# Designing a minibinder against an Arm DNA-binding domain-containing protein

The target was the Arm DNA-binding domain-containing protein from Paracoccus sp. SCSIO 75233.

Target sequence: MSRQAKPLTARQVRTNPPGRYTDGNGLYLIVDDSGARRWVARVQVRGMVTASGTPKRMEIGLGNTQMLFLDEARAEALKLKKLARAGVNPLQEEIRDI

Starting binder: SEEERRRLEERRNRFFDRLLERFGERSRDSSPRRQELLRRLSRLNALAGLFVNQFSSDSGFADPDNRRAFERFLRAVEEAVAALEAEEAQ

Here is the predicted structure of the unmutated complex.
């Protein structure tokens, strides 16, 4: 919707300081204090709930920035988000694809 | 538990960091075959994250479908590593 304003650039992926940075559509770049740079998808999977019964959000590591280029990370995060929205079990779907 | 989940995440991160250290530096200059194999490792990393979340649940590990998925996952990791090793030996 209004999330298009500030996607990450490839330069930011290489150079951002430690922190958590959103690219949009549930994709995050995580840079930790050791310098490791990882992609994470944050999704809400239908049917997964907290102890209080509210929907649980998951953070799923996609790999580090040396394994996935920015555009590939975007594609993976979007795939997981669509599955989560549809209520599809991401574990069973991802294992089917390999 | 949260402590168990954190420990599993650390183990996962170390495993895939070692794979990147060994293979991943060549992905940008690599053949299409090697790039595909490294993409498979990235998918396997995402699957490992899903298993960490499942193993942190009360009943997730006992589910036979999840156990079969884990066995298939382990085979896929072995196959991907073996394929990368075979390409490296060329």
């Amino acid at each position: 919707m209004s999330r298009q304003a500030k996607p990450l650039t490839a330069r930011q992926v290489r150079t951002n300081p430690p922190g958590r940075y959103t690219d949009g559509n549930g994709l995050y770049l995580i840079v930790d204090d050791s310098g490791a740079r990882r992609w994470v998808a944050r999704v809400q999977v239908r049917g997964m709930v907290t102890a209080s019964g509210t929907p649980k959000r998951m953070e799923i590591g996609l790999g580090n920035t040396q394994m996935l280029f920015l555009d590939e990370a975007r594609a993976e995060a979007l795939k997981l988000k669509k599955l989560a929205r549809a209520g599809v079990n991401p574990l069973q779907e991802e294992i089917r694809d390999i | 538990s949260e402590e168990e989940r954190r420990r599993l995440e650390e183990r996962r991160n170390r495993f895939f960091d070692r794979l990147l250290e060994r293979f991943g530096e060549r992905s940008r200059d690599s053949s299409p075959r090697r790039q595909e194999l490294l993409r498979r490792l990235s998918r396997l990393n995402a699957l490992a994250g899903l298993f960490v979340n499942q193993f942190s649940s009360d009943s997730g590990f006992a589910d036979p479908d999840n156990r079969r998925a884990f066995e298939r996952f382990l085979r896929a990791v072995e196959e991907a590593v073996a394929a990368l090793e075979a390409e490296e030996a060329q």

All structures and binding effects described here were computed, not measured.

## Trial 1: L38→F

Computed binding went up with L38→F, and this variant became the current lead. On binder helix 2, L38 had made no consistent contact, while the larger phenylalanine just grazed target M67. Elsewhere, binder D17 gained a hydrogen bond to target N64, binder R26 gained one to the backbone of target M67, and binder A46 met target E76, although binder S42 lost contact with target L68. The benefit may therefore have been mostly indirect.

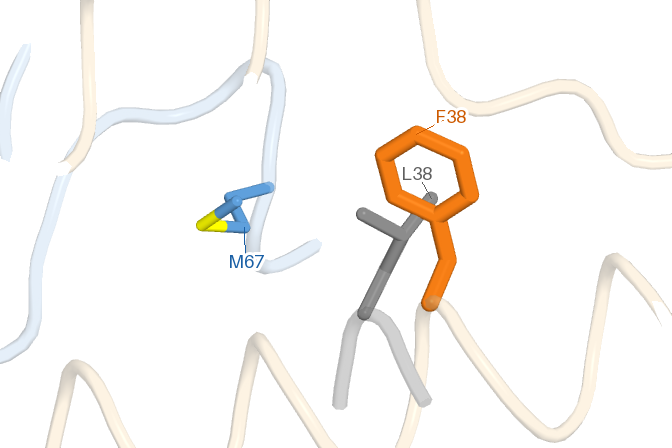
L38→F beside target M67, with the old side chain gray, the new one orange and the target blue. Dashes in these pictures mark polar contacts in a single prediction; the text follows the consensus of the predictions, so the two can differ.

## Trial 2: F16→M

F16→M sharply decreased predicted affinity. The ring of F16, on binder helix 1, had rested against target M67, and the variant could not be placed reliably on the target. Methionine is also hydrophobic, but its flexible chain probably could not replace a broad, rigid ring.

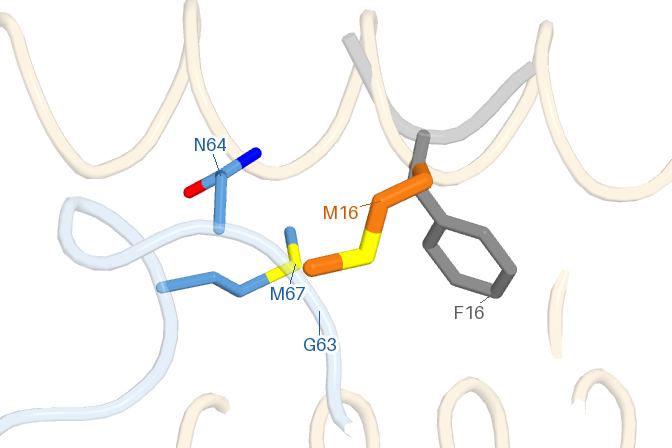
F16→M overlaid on the earlier pose, with target G63, N64 and M67.

## Trial 3: A46→M + A69→I

A46→M + A69→I was computed to be unfavorable. On binder helix 2, M46 kept alanine's contacts with target L62 and E76 and added target E94. On helix 3, binder I69 lay against target I95, as alanine had. However, binder L44, L50 and R72 lost their packing against target I98, L80 and I95, respectively. Extra bulk at either site may have held these neighbors away.

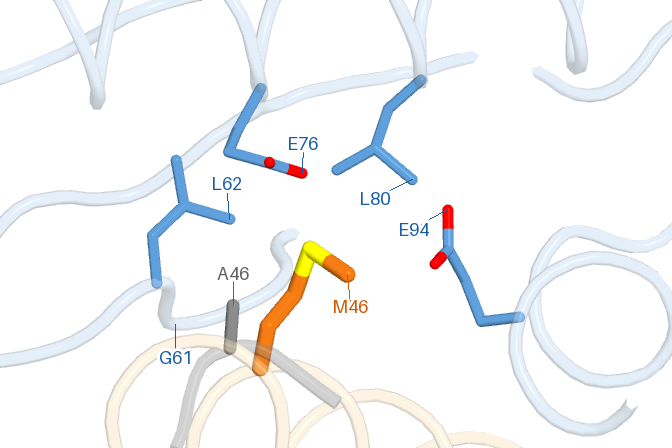
A46→M with target G61, L62, E76, L80 and E94.

## Trial 4: E25→D + S42→E

With E25→D + S42→E, computed binding went down steeply. Binder loop residue E25 had only brushed target Q66, whereas binder S42, on helix 2, had touched target M67 and hydrogen-bonded to its backbone. No dependable complex emerged. A longer, negative side chain at 42 may have fitted poorly near target E72, but neither mutation was tested alone.

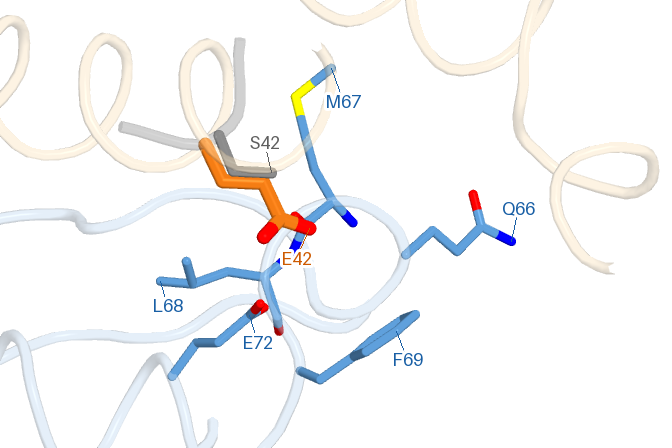
S42→E overlaid on the earlier pose, with target Q66, M67, L68, F69 and E72.

## Trial 5: E9→L

E9→L was expected to reduce affinity greatly. E9, on binder helix 1, had made only glancing contact with target G61, yet replacing its charge with a hydrophobic group left the binder's placement uncertain. That contact did not explain so large an effect.

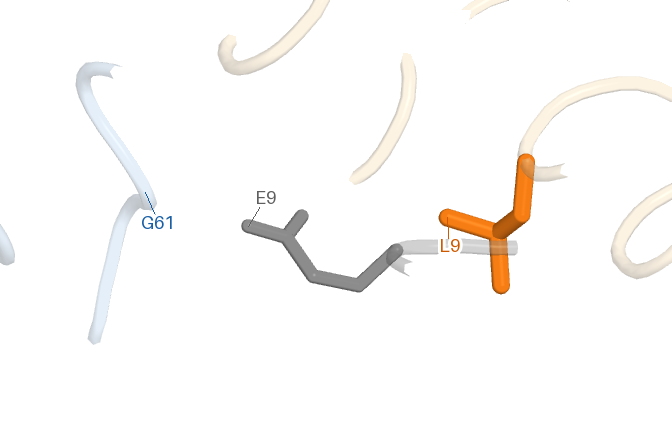
E9→L overlaid on the earlier pose, with target G61.

## Trial 6: R28→K + N45→Q

Predicted affinity increased with R28→K + N45→Q, and both mutations joined F38 in the current lead. On binder helix 2, N45 had scarcely reached target L62, G63, N64 and M67. Glutamine, one methylene longer, hydrogen-bonded to the backbones of target L62 and N64 and to the N64 side chain, and settled against target G63 and M67.

In the binder loop, K28 kept arginine's contact with target F69 but lost its salt bridge to target D71. Binder R72 also lost its hydrogen bond to the backbone of target I95. Glutamine's reach was thus a plausible source of the gain, although the pair was never separated.

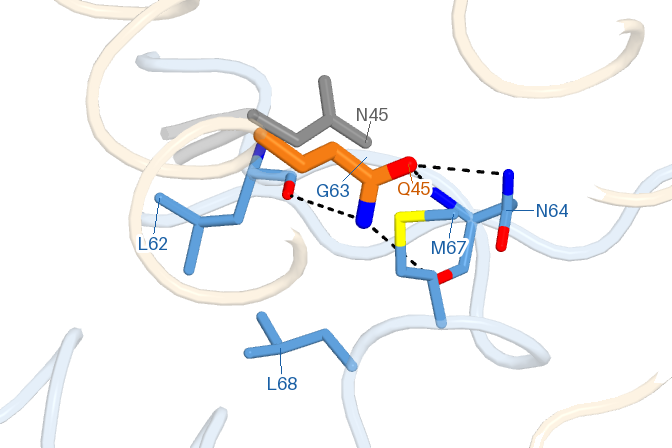
N45→Q with target L62, G63, N64, M67 and L68.

## Trial 7: R39→N + A76→M

R39→N + A76→M was computed to be strongly unfavorable. Binder R39 (helix 2) and A76 (helix 3) had only skimmed target E72 and I98, respectively, and the variant had no well-defined binding mode. These light contacts gave no clear reason for the loss.

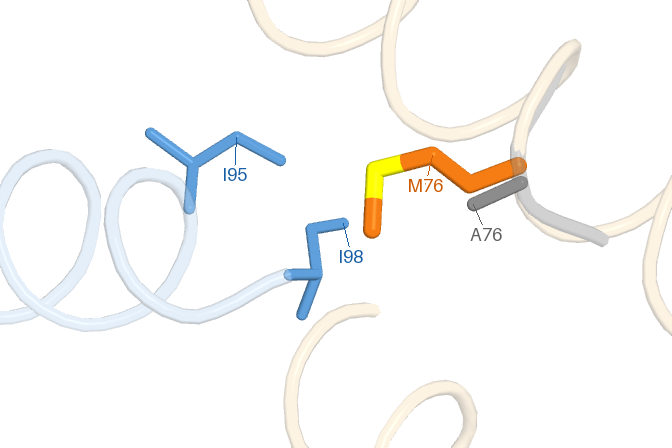
A76→M overlaid on the earlier pose, with target I95 and I98.

## Trial 8: R26→L

Computed binding fell far below that of the current lead with R26→L. Binder loop residue R26 had done three jobs: hydrogen-bonding to the backbone of target M67, lying against target F69 and forming a salt bridge with target E72. Leucine's side chain can make neither polar interaction, which may explain why no reliable complex was predicted.

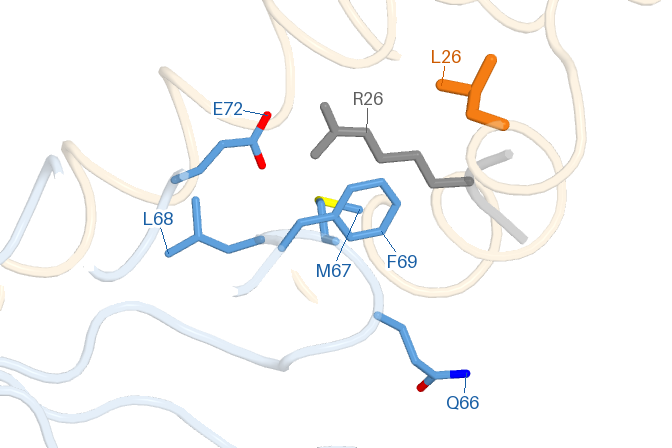
R26→L overlaid on the earlier pose, with target Q66, M67, L68, F69 and E72.

## Trial 9: N53→V

N53→V brought a large decrease in predicted affinity. N53, on binder helix 2, had hydrogen-bonded to the backbone of target E59. Valine instead nestled among target V45, M48, M58 and I60, and helix 2 gained other contacts, including a salt bridge from binder R39 to target E72.

On helix 1, however, binder R12, N13 and F16 lost interactions with target G61, R38 and M67, respectively. The added hydrophobic contact apparently could not repay the lost hydrogen bond and the loosening of helix 1.

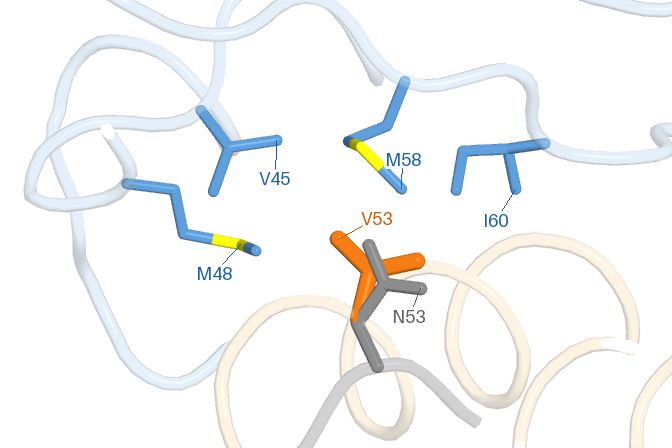
N53→V with target V45, M48, M58 and I60, the old binder overlaid on the new pose.

## Trial 10: R26→M + N66→Y

Together, R26→M + N66→Y were expected to reduce affinity severely. The variant had no trustworthy placement. Methionine could not reproduce the polar bonds from binder R26 to target M67 and E72, echoing the leucine result. Binder N66, on helix 3, had lightly touched target L91 and Q92, and a bulky tyrosine there may also have contributed.

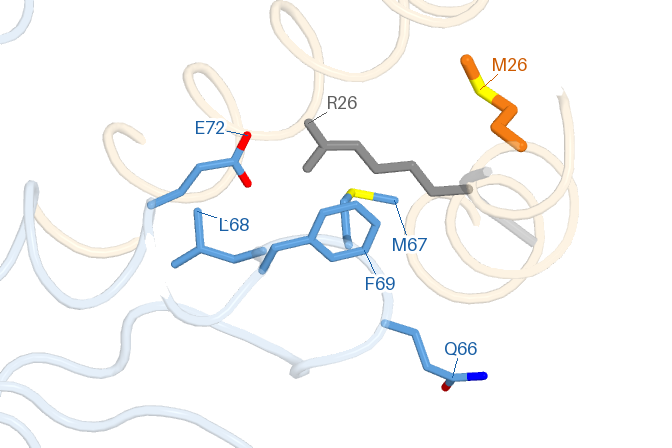
R26→M overlaid on the earlier pose, with target Q66, M67, L68, F69 and E72.

## Trial 11: R12→A + F51→K

Predicted affinity dropped sharply with R12→A + F51→K. Binder R12, on helix 1, had hydrogen-bonded to the backbone of target G61, and binder F51, on helix 2, had leaned on target L91. The new complex was too uncertain to interpret. Removing a hydrogen-bond donor or placing a charge beside a hydrophobic residue could each have been responsible.

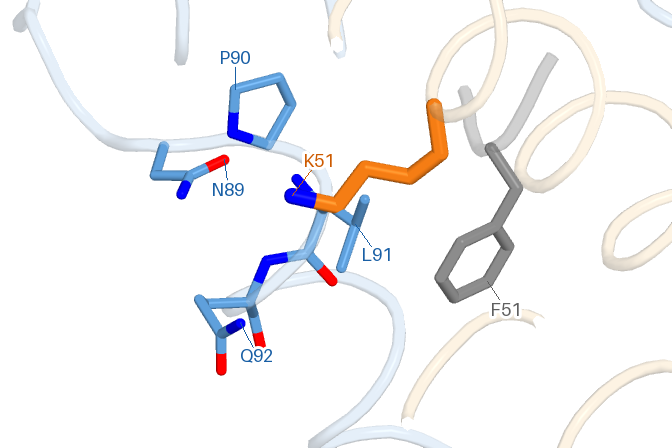
F51→K overlaid on the earlier pose, with target N89, P90, L91 and Q92.

## Trial 12: Q45→N + N53→L

Q45→N + N53→L sent computed binding down by a wide margin. Shortening binder residue 45 removed its hydrogen bonds, leaving faint contacts with target G61, L62 and G63. Binder L53 traded the backbone bond with target E59 for packing against target V45, M58 and I60. The binder shifted, gaining contacts on helix 2 while helix 1 lost interactions with target R38, N64 and Q66. This resembled trial 9, though either mutation could have contributed.

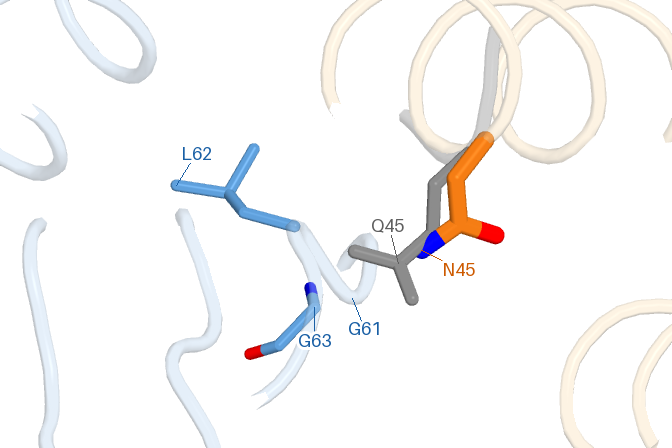
Q45→N with target G61, L62 and G63, the old binder overlaid on the new pose.

## Trial 13: R26→Y

R26→Y was computed to be highly unfavorable, and no convincing binding mode was found. Tyrosine could in principle stack against target F69 and donate a hydrogen bond, but it cannot form arginine's salt bridge with target E72. All three replacements at this binder loop position lacked a positive charge, suggesting that charge, perhaps along with reach, mattered.

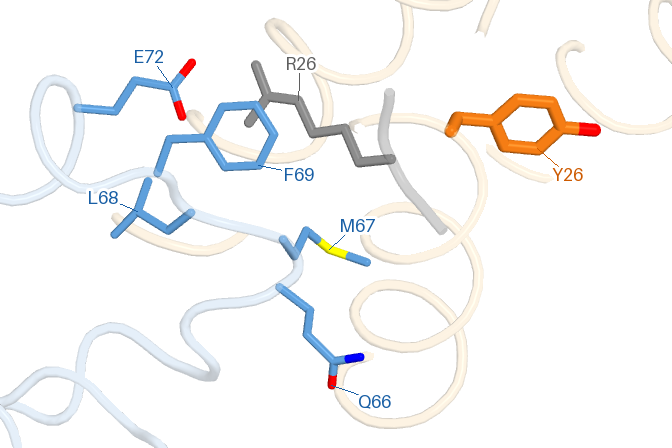
R26→Y overlaid on the earlier pose, with target Q66, M67, L68, F69 and E72.

## Trial 14: A46→K + G49→L

A steep decrease in predicted affinity followed A46→K + G49→L. On helix 2, binder A46 had fitted against target L62 and E76, and binder G49 had just reached target I60 and G61. The variant could not be positioned with confidence. Large side chains probably crowded this close approach, consistent with trial 3, although neither position was changed alone.

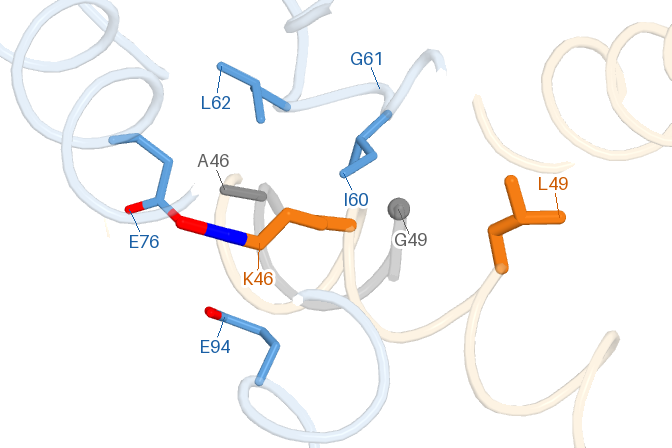
A46→K + G49→L with target I60, G61, L62, E76 and E94.

## Trial 15: L47→R + N53→T

Computed binding went down greatly with L47→R + N53→T. On helix 2, binder L47 had rested against target E94 and I98, whereas arginine brought a positive charge near target K79, probably causing repulsion. Binder T53 touched target M58 but lacked asparagine's bond to the backbone of target E59. Binder L50 also lost contact with target E94. Both mutations were plausible causes.

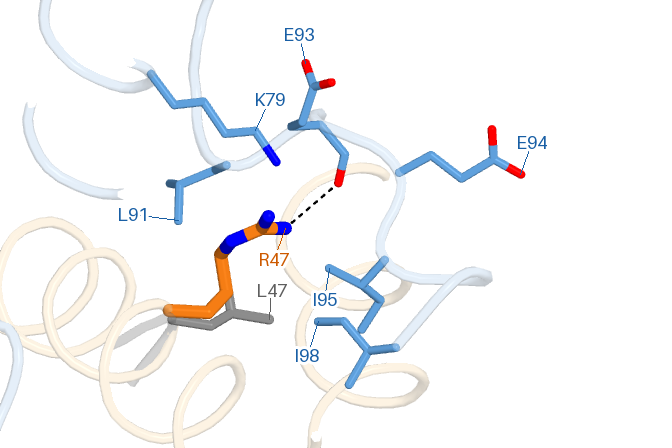
L47→R with target K79, L91, E93, E94, I95 and I98.

## Trial 16: L47→V + F55→L

L47→V + F55→L was expected to enhance affinity, and both helix 2 mutations entered the current lead. The smaller binder V47 kept contact with target E94 but gave up target I98, which binder F73 now met. Binder Q45 added packing against target L62, and binder R72 regained its bond to the backbone of target I95. Binder residue 55 had no consistent target contact before or after. Trimming either side chain may have let helices 2 and 3 settle better.

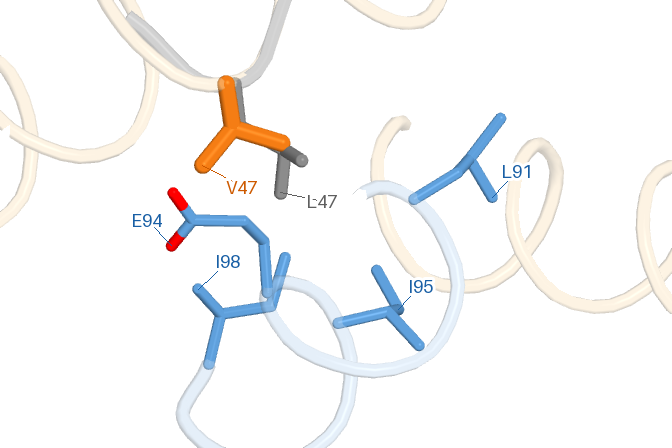
L47→V with target L91, E94, I95 and I98.

## The resulting design

The best design came from trial 16 and carried R28→K + L38→F + N45→Q + L47→V + F55→L. Its predicted affinity was far above the starting binder's, and its interface was modelled with confidence.

Final binder: SEEERRRLEERRNRFFDRLLERFGERSKDSSPRRQELFRRLSRLQAVAGLFVNQLSSDSGFADPDNRRAFERFLRAVEEAVAALEAEEAQ

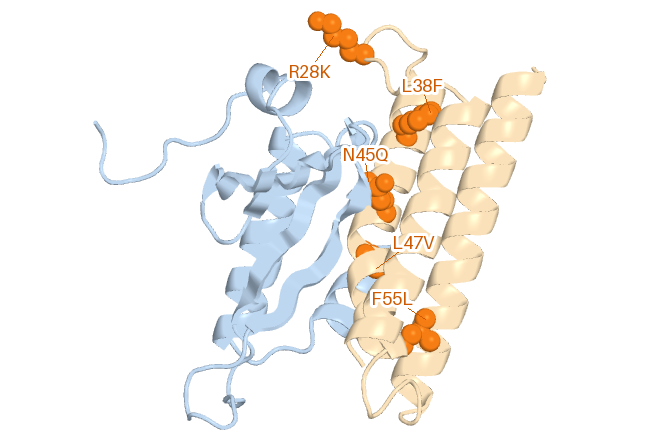
The final complex, with the target pale blue, the binder pale orange and side chains that differ from the start as orange spheres.

## What this target wants from a binder

The predictions favored polar side chains that reached the target's backbone: binder Q45 for target L62 and N64, binder N53 for target E59, and binder R26 for target M67, with a salt bridge to target E72. On helix 1, they favored an aromatic F16 against target M67, while binder R12 bonded to target G61 and acidic binder D17 paired with target R38.

Hydrophobic binder residues L50, F51, A69 and F73 covered the target surface formed by I60, L80, P90, L91, I95 and I98. The favored designs kept binder positions 46 and 49 small and 47 nonpolar, although that evidence came from paired mutations.

The predictions argued against uncharged residues at binder position 26, hydrophobic replacements for N53, methionine at 16 and leucine at 9. Less certainly, they disfavored shortening binder Q45, placing glutamate at 42, or adding positive charge at 47 or 51.